# Substitutions in a minibinder against an archaeal OB domain protein

The target is an OB domain-containing protein from a Thermoprotei archaeon.

Target sequence: MEASASEVSVEDVYFRMLPSEIESVEVVERGALVEFRLKWRGVTFKVRRVRVAGSVASVEERGRMVEVLLSGETGNVRVRAWDEDAERLAKLKPGDRVEVLGTLRVYRGEMYVALALLRSITAEGLKRYREMAERDRRMILKYRLSRRVASA

Starting minibinder: MSEEEKRREELYKVFMRALEEDPELKKTFEDYIKSKDPEAALKAFLFDLLGNFDEDEDDGPYIRLPSGERVKVEDPEEAYQVIKLLFKSFKKEQ

All structures and binding outcomes here are computed predictions, and none has been tested by experiment.

1. The first candidate changes E to T at position 24, in binder helix 2, and S to L at position 35, in the following loop. E24 only grazes target T122, and S35 only grazes target L117. The pair is predicted to improve binding, and the candidate becomes the parent, the design on which further substitutions are made. L35 packs against target A116 and L117, T24 makes no lasting contact, and binder K36 loses its salt bridge to target D85. The added hydrophobic contact is the likelier cause, although neither substitution is tested alone.

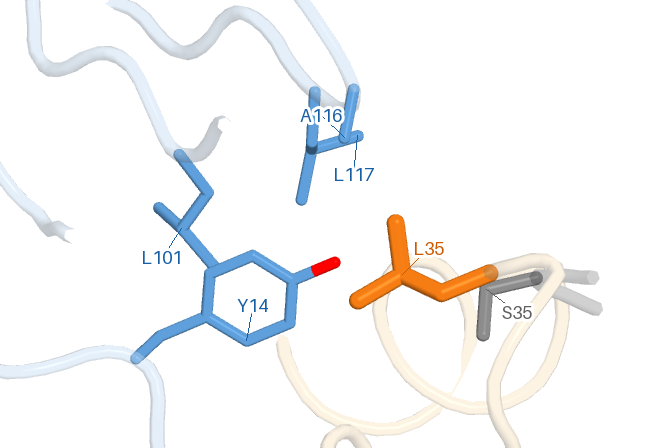
S to L at position 35 near target Y14, L101, A116 and L117, with the old side chain gray, the new one orange and target residues blue. Only one of the repeated predictions is pictured each time, with dashes for its possible hydrogen bonds; only those that persist from model to model count as bonds in the text.

2. Loop position 55 goes from E to W. In the parent, E55 forms a salt bridge with R138 on a target helix. Computed binding goes down, and the parent stays. W55 lies against target R135 and M139, while binder T28 loses its hydrogen bond to target R119. The new packing apparently does not repay the lost polar contacts.

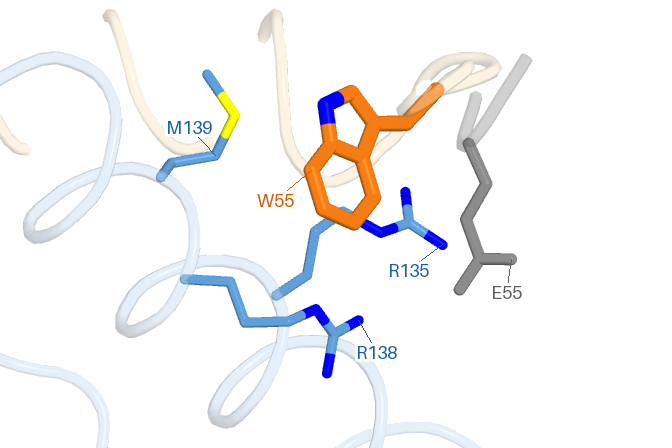
E to W at position 55, with target R135, R138 and M139.

3. In helix 2, D31 rests against target L117, and this candidate changes D to L at position 31. The substitution is predicted to destabilize the complex and is dropped. Although leucine seems a natural partner for another leucine, L31 hardly reaches L117. Removing an acid from the vicinity of target R119 may also be costly.

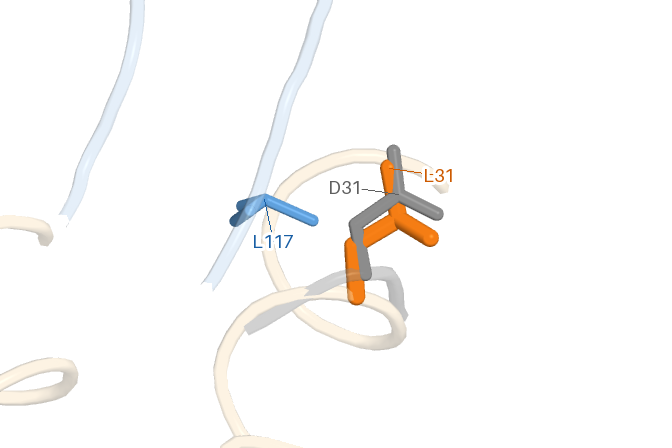
D to L at position 31, with target L117.

4. The next substitution is D to K at position 48, in helix 3, where the aspartate forms salt bridges with target R16, R51 and R119. Computed binding falls sharply, so D48 is retained. K48 loses these bridges and puts a positive charge close to R119, while binder K43 gains packing on target D12. The arginine cluster most likely needs a negative partner and repels a positive one.

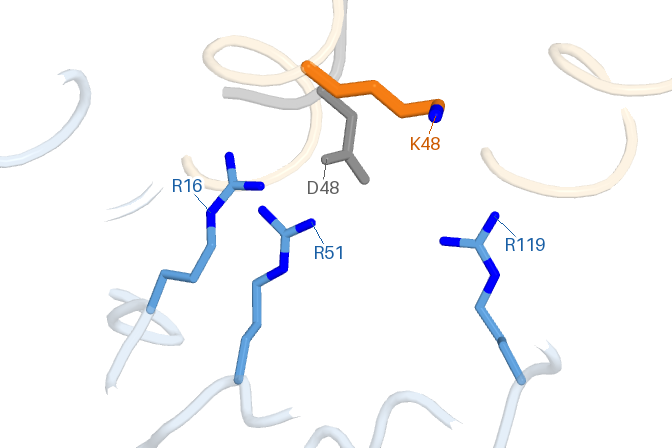
D to K at position 48, with target R16, R51 and R119.

5. This candidate combines A to V at position 44 in helix 3 with three loop substitutions: L to F at position 50, E to M at position 55 and D to K at position 58. On the target, A44 touches Y14, L50 touches M139, E55 pairs with R138 and D58 brushes K142. The set is predicted to impair binding and is discarded. V44 adds contact with R51, F50 stays on M139, M55 moves to K142 and K58 has no stable partner. Binder P76 also leaves target L145. Removing two acids and adding a lysine beside a basic helix plausibly hurts, but the individual effects are unresolved.

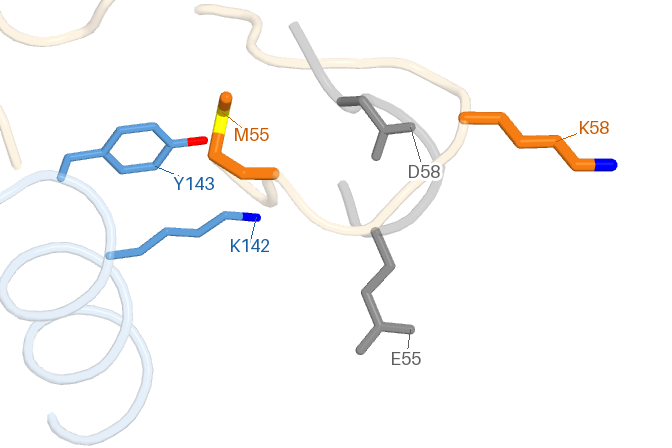
E to M at position 55 and D to K at position 58, with target K142 and Y143.

6. Binder Y32, in helix 2, hydrogen-bonds to target R51 and R119 and packs against L101 and L117. The candidate changes Y to F at position 32. Computed binding goes up, making this the new parent. F32 gives up the hydrogen bonds but packs against R51, L101 and L117. Binder D31 gains a salt bridge to R119, and G51 a backbone hydrogen bond to target R135. The ring thus seems to matter more than the hydroxyl, whose removal may free R119 to pair with D31.

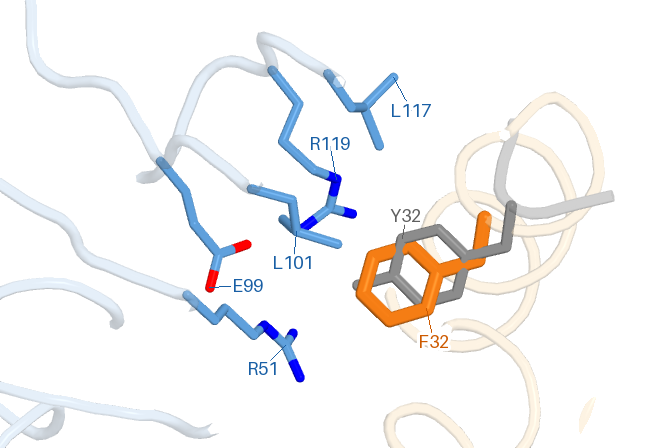
Y to F at position 32, with target R51, E99, L101, L117 and R119.

7. The substitutions here are L to T at position 35, A to L at position 40 in helix 3, D to E at position 48 and E to D at position 55. In the parent, L35 covers target Y14, A116 and L117, and A40 touches Y14 and R49. D48 bridges R16 and R51, and E55 bridges R135 and R138. Together the changes are predicted to destabilize the complex, and none is kept. T35 retains only L117, and the shorter D55 loses its bridges and just skims target K142. Binder D37 loses its bridge to R49. These losses probably outweigh L40 reaching target D12 and binder F32 reaching R119, while E48 preserves the aspartate's pairings.

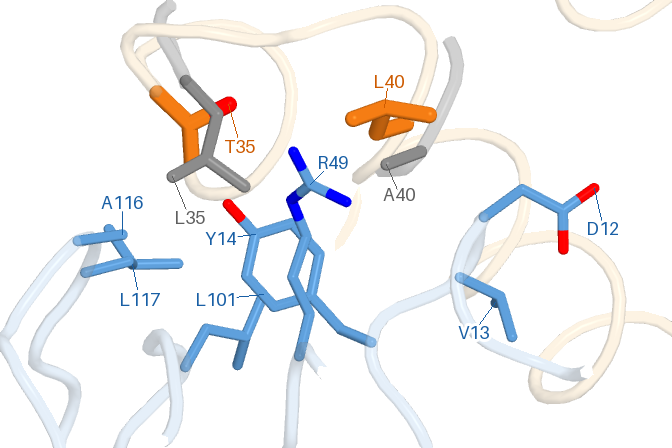
A to L at position 40 and L to T at position 35, with target D12, V13, Y14, R49, L101, A116 and L117.

8. The candidate changes K to Q at position 27, in helix 2, and F to E at loop position 53. K27 makes marginal contact with target R119, and F53 packs on target M139. Computed binding is essentially unchanged, and the parent stands. Q27 remains marginal, E53 finds no steady partner, and binder F47 loses contact with target V13. The phenylalanine at 53 appears dispensable.

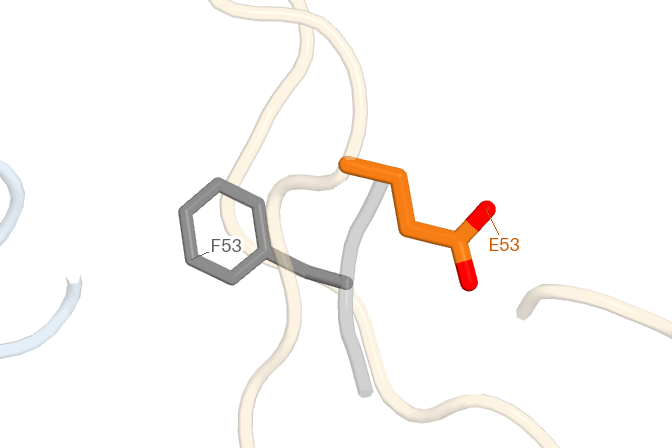
F to E at position 53, with no target residue near enough to draw.

9. This candidate carries K to R at position 43 and F to L at position 47 in helix 3, G to A at loop position 60, and E to D at position 77 in helix 4. K43 bridges target D12 and touches V13, and F47 packs on V13, D136 and I140. G60 and E77 have no regular contacts. Predicted binding stays about level, so the set is not adopted. R43 keeps the lysine's partners. L47 keeps D136 and I140, trading V13 for a backbone hydrogen bond to target R135. A60 remains free, and D77 only grazes target R147. The main contacts largely survive, which may explain the tie.

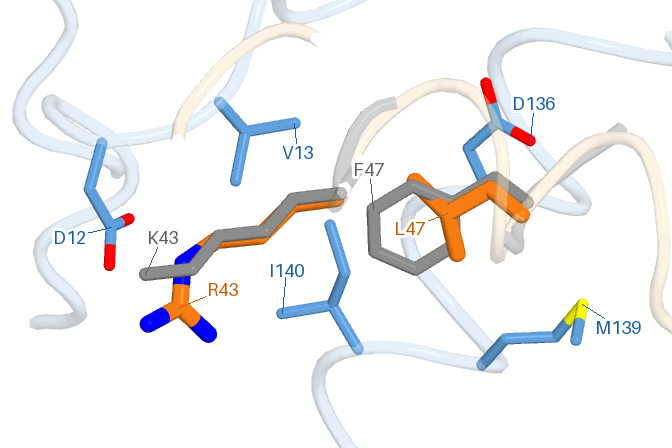
F to L at position 47 and K to R at position 43, with target D12, V13, D136, M139 and I140.

10. F to L at position 47 and F to E at position 53 now accompany N to G at loop position 52 and K to E at position 88 in helix 4. F47 sits on target V13, D136 and I140, and F53 on M139, while N52 and K88 have no lasting contacts. This combination is predicted to stabilize the complex and becomes the parent. L47 packs on D136 and I140, and both L47 and G52 form backbone hydrogen bonds with target R135. E53 now lies along R138, M139, K142 and Y143, with a salt bridge to K142 and hydrogen bonds to R138 and Y143. E88 makes no contact, and binder E55 loses its bridge to R138. Because L47 and E53 each appeared in a neutral candidate, glycine may be what lets the loop settle against the target helix, though its effect is not isolated.

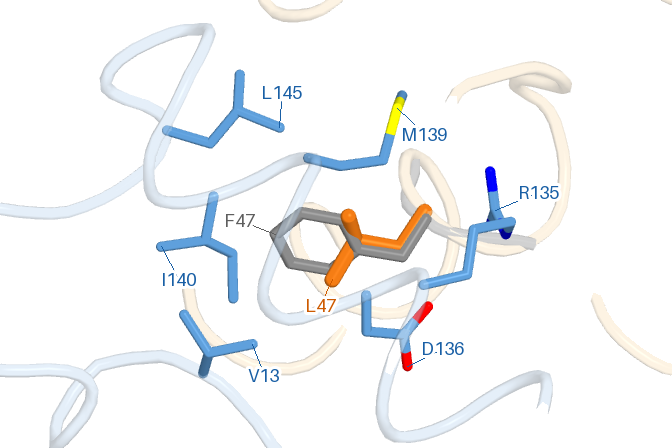
F to L at position 47, with target V13, R135, D136, M139, I140 and L145.

11. The next pair is L to A at position 42, in helix 3, and D to E at position 58. L42 has no steady contact with the target, whereas D58 bridges target K142. Computed binding rises, and both are carried forward. Neither new side chain holds a target contact. Elsewhere, binder K34 and L35 gain packing on target L117 and L101 respectively, and G52 gains a backbone hydrogen bond to K142, although D37 and E53 lose some contacts. The local contacts do not explain the gain, which may be indirect.

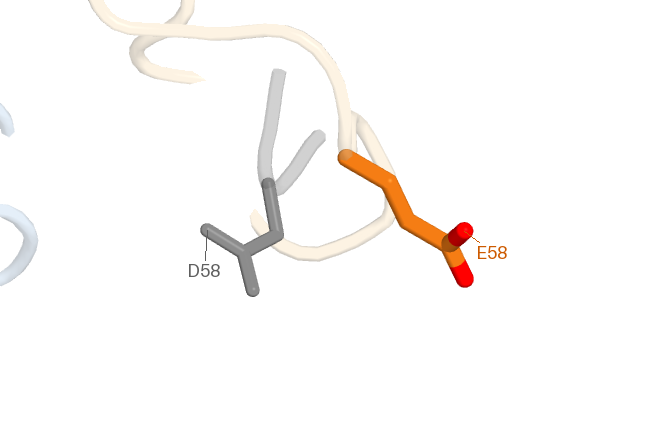
D to E at position 58, with no target residue within drawing range.

12. This candidate changes T to D at position 28, in helix 2, and G to W at position 52. T28 packs on and hydrogen-bonds to target R119, and the G52 backbone bonds to target K142 and Y143. The pair is predicted to impair binding, leaving the parent in place. D28 forms a salt bridge with R119, but W52 loses the backbone bonds and only brushes target R128. Binder E53 also loses its hold on target R135 and M139. A bulky ring probably distorts the loop, although a cost from D28 cannot be excluded.

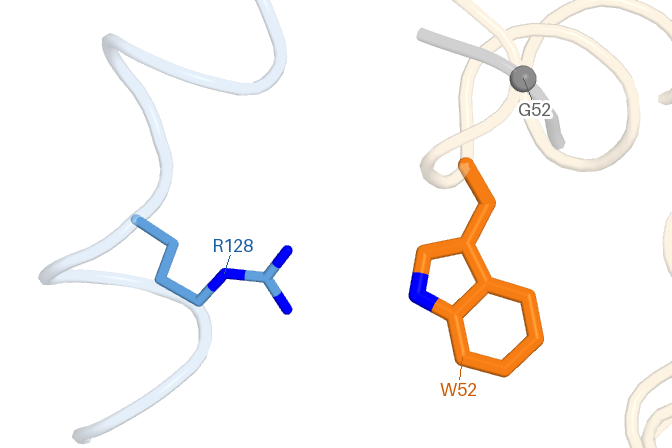
G to W at position 52, with target R128.

13. K to R at position 43 is tested alone. The lysine packs on target D12 and V13 and forms a salt bridge with D12. There is no appreciable change in computed binding, and K43 stays. R43 reproduces these contacts, and binder A44 gains contact with target Y14. Either long, positive side chain seems to suit this site.

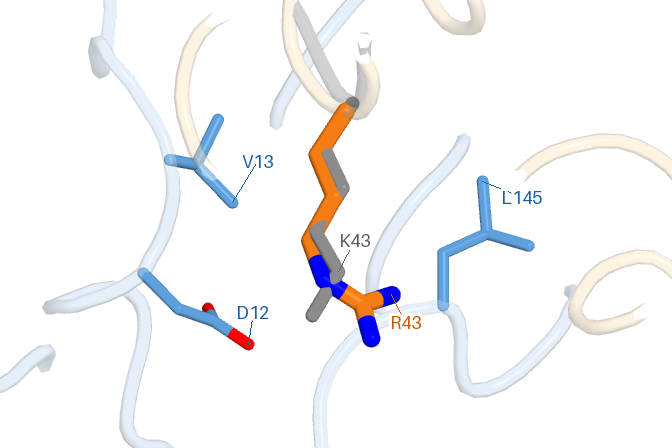
K to R at position 43, with target D12, V13 and L145.

14. K to R at position 43 is paired with G to V at position 60. K43 engages target D12 and V13, while G60 scarcely touches target Y143. The complex is predicted to be about as stable as before, and the parent is kept. R43 holds the same partners but nears the like-charged target R147, and V60 remains peripheral. Binder G52 loses its backbone bonds to K142 and Y143, and E53 leaves M139, which suggests that these particular loop contacts are not essential.

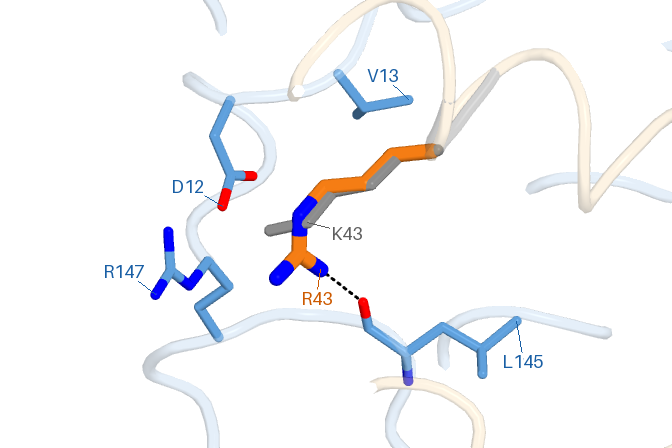
K to R at position 43, with target D12, V13, L145 and R147.

15. The candidate changes L to I at position 47 and E to D at position 55. L47 packs on target D136 and I140 and bonds to R135 through the backbone, while E55 only skims target K142. Computed binding holds steady, and neither substitution is adopted. I47 and D55 mirror their predecessors' contacts. Unlike in candidate 7, position 55 has no salt bridge to lose, which may be why shortening it is tolerated.

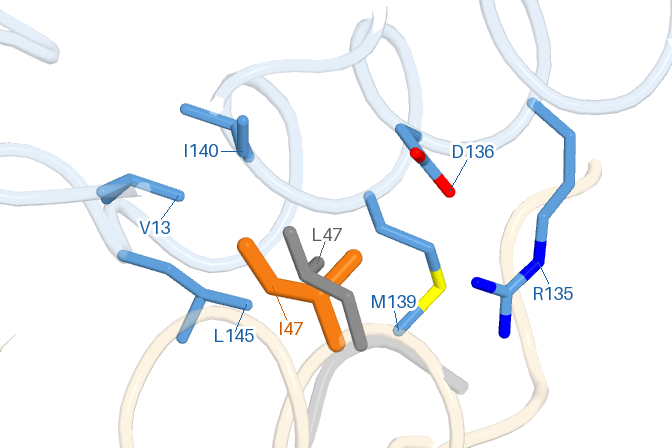
L to I at position 47, with target V13, R135, D136, M139, I140 and L145.

The best design overall is candidate 11, which accumulates the substitutions of candidates 1, 6, 10 and 11. It is predicted to bind far better than the starting design, and its modelled interface is a confident one.

Final minibinder: MSEEEKRREELYKVFMRALEEDPTLKKTFEDFIKLKDPEAAAKAFLLDLLGGEDEDEEDGPYIRLPSGERVKVEDPEEAYQVIKLLFESFKKEQ

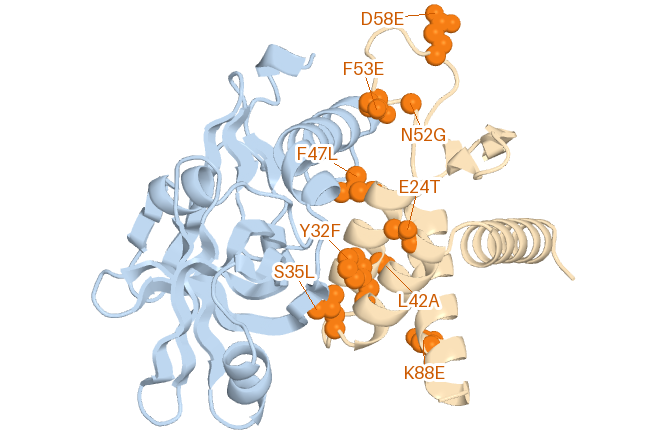
The final complex, with the target pale blue, the binder pale orange and side chains that differ from the start as orange spheres.

Against this target, the predictions favor hydrophobic packing flanked by acids. Binder F32 and L35 cover the patch formed by target Y14, L101, A116 and L117, where phenylalanine outperforms tyrosine and leucine makes more contact than serine or threonine. D48 pairs with target R16 and R51, D31 with R119 and D37 with R49. Position 43 suits lysine or arginine facing target D12, and position 47 suits a hydrophobic residue such as leucine or isoleucine against D136 and I140. Along the target helix from R135 to Y143, the favored loop combines L50 on M139, glycine at 52 and glutamate at 53.

The predictions argue most strongly against a positive charge at 48. They also disfavor replacing D31, or a salt-bridged E55, with a hydrophobic residue and, less certainly, placing a bulky side chain at 52.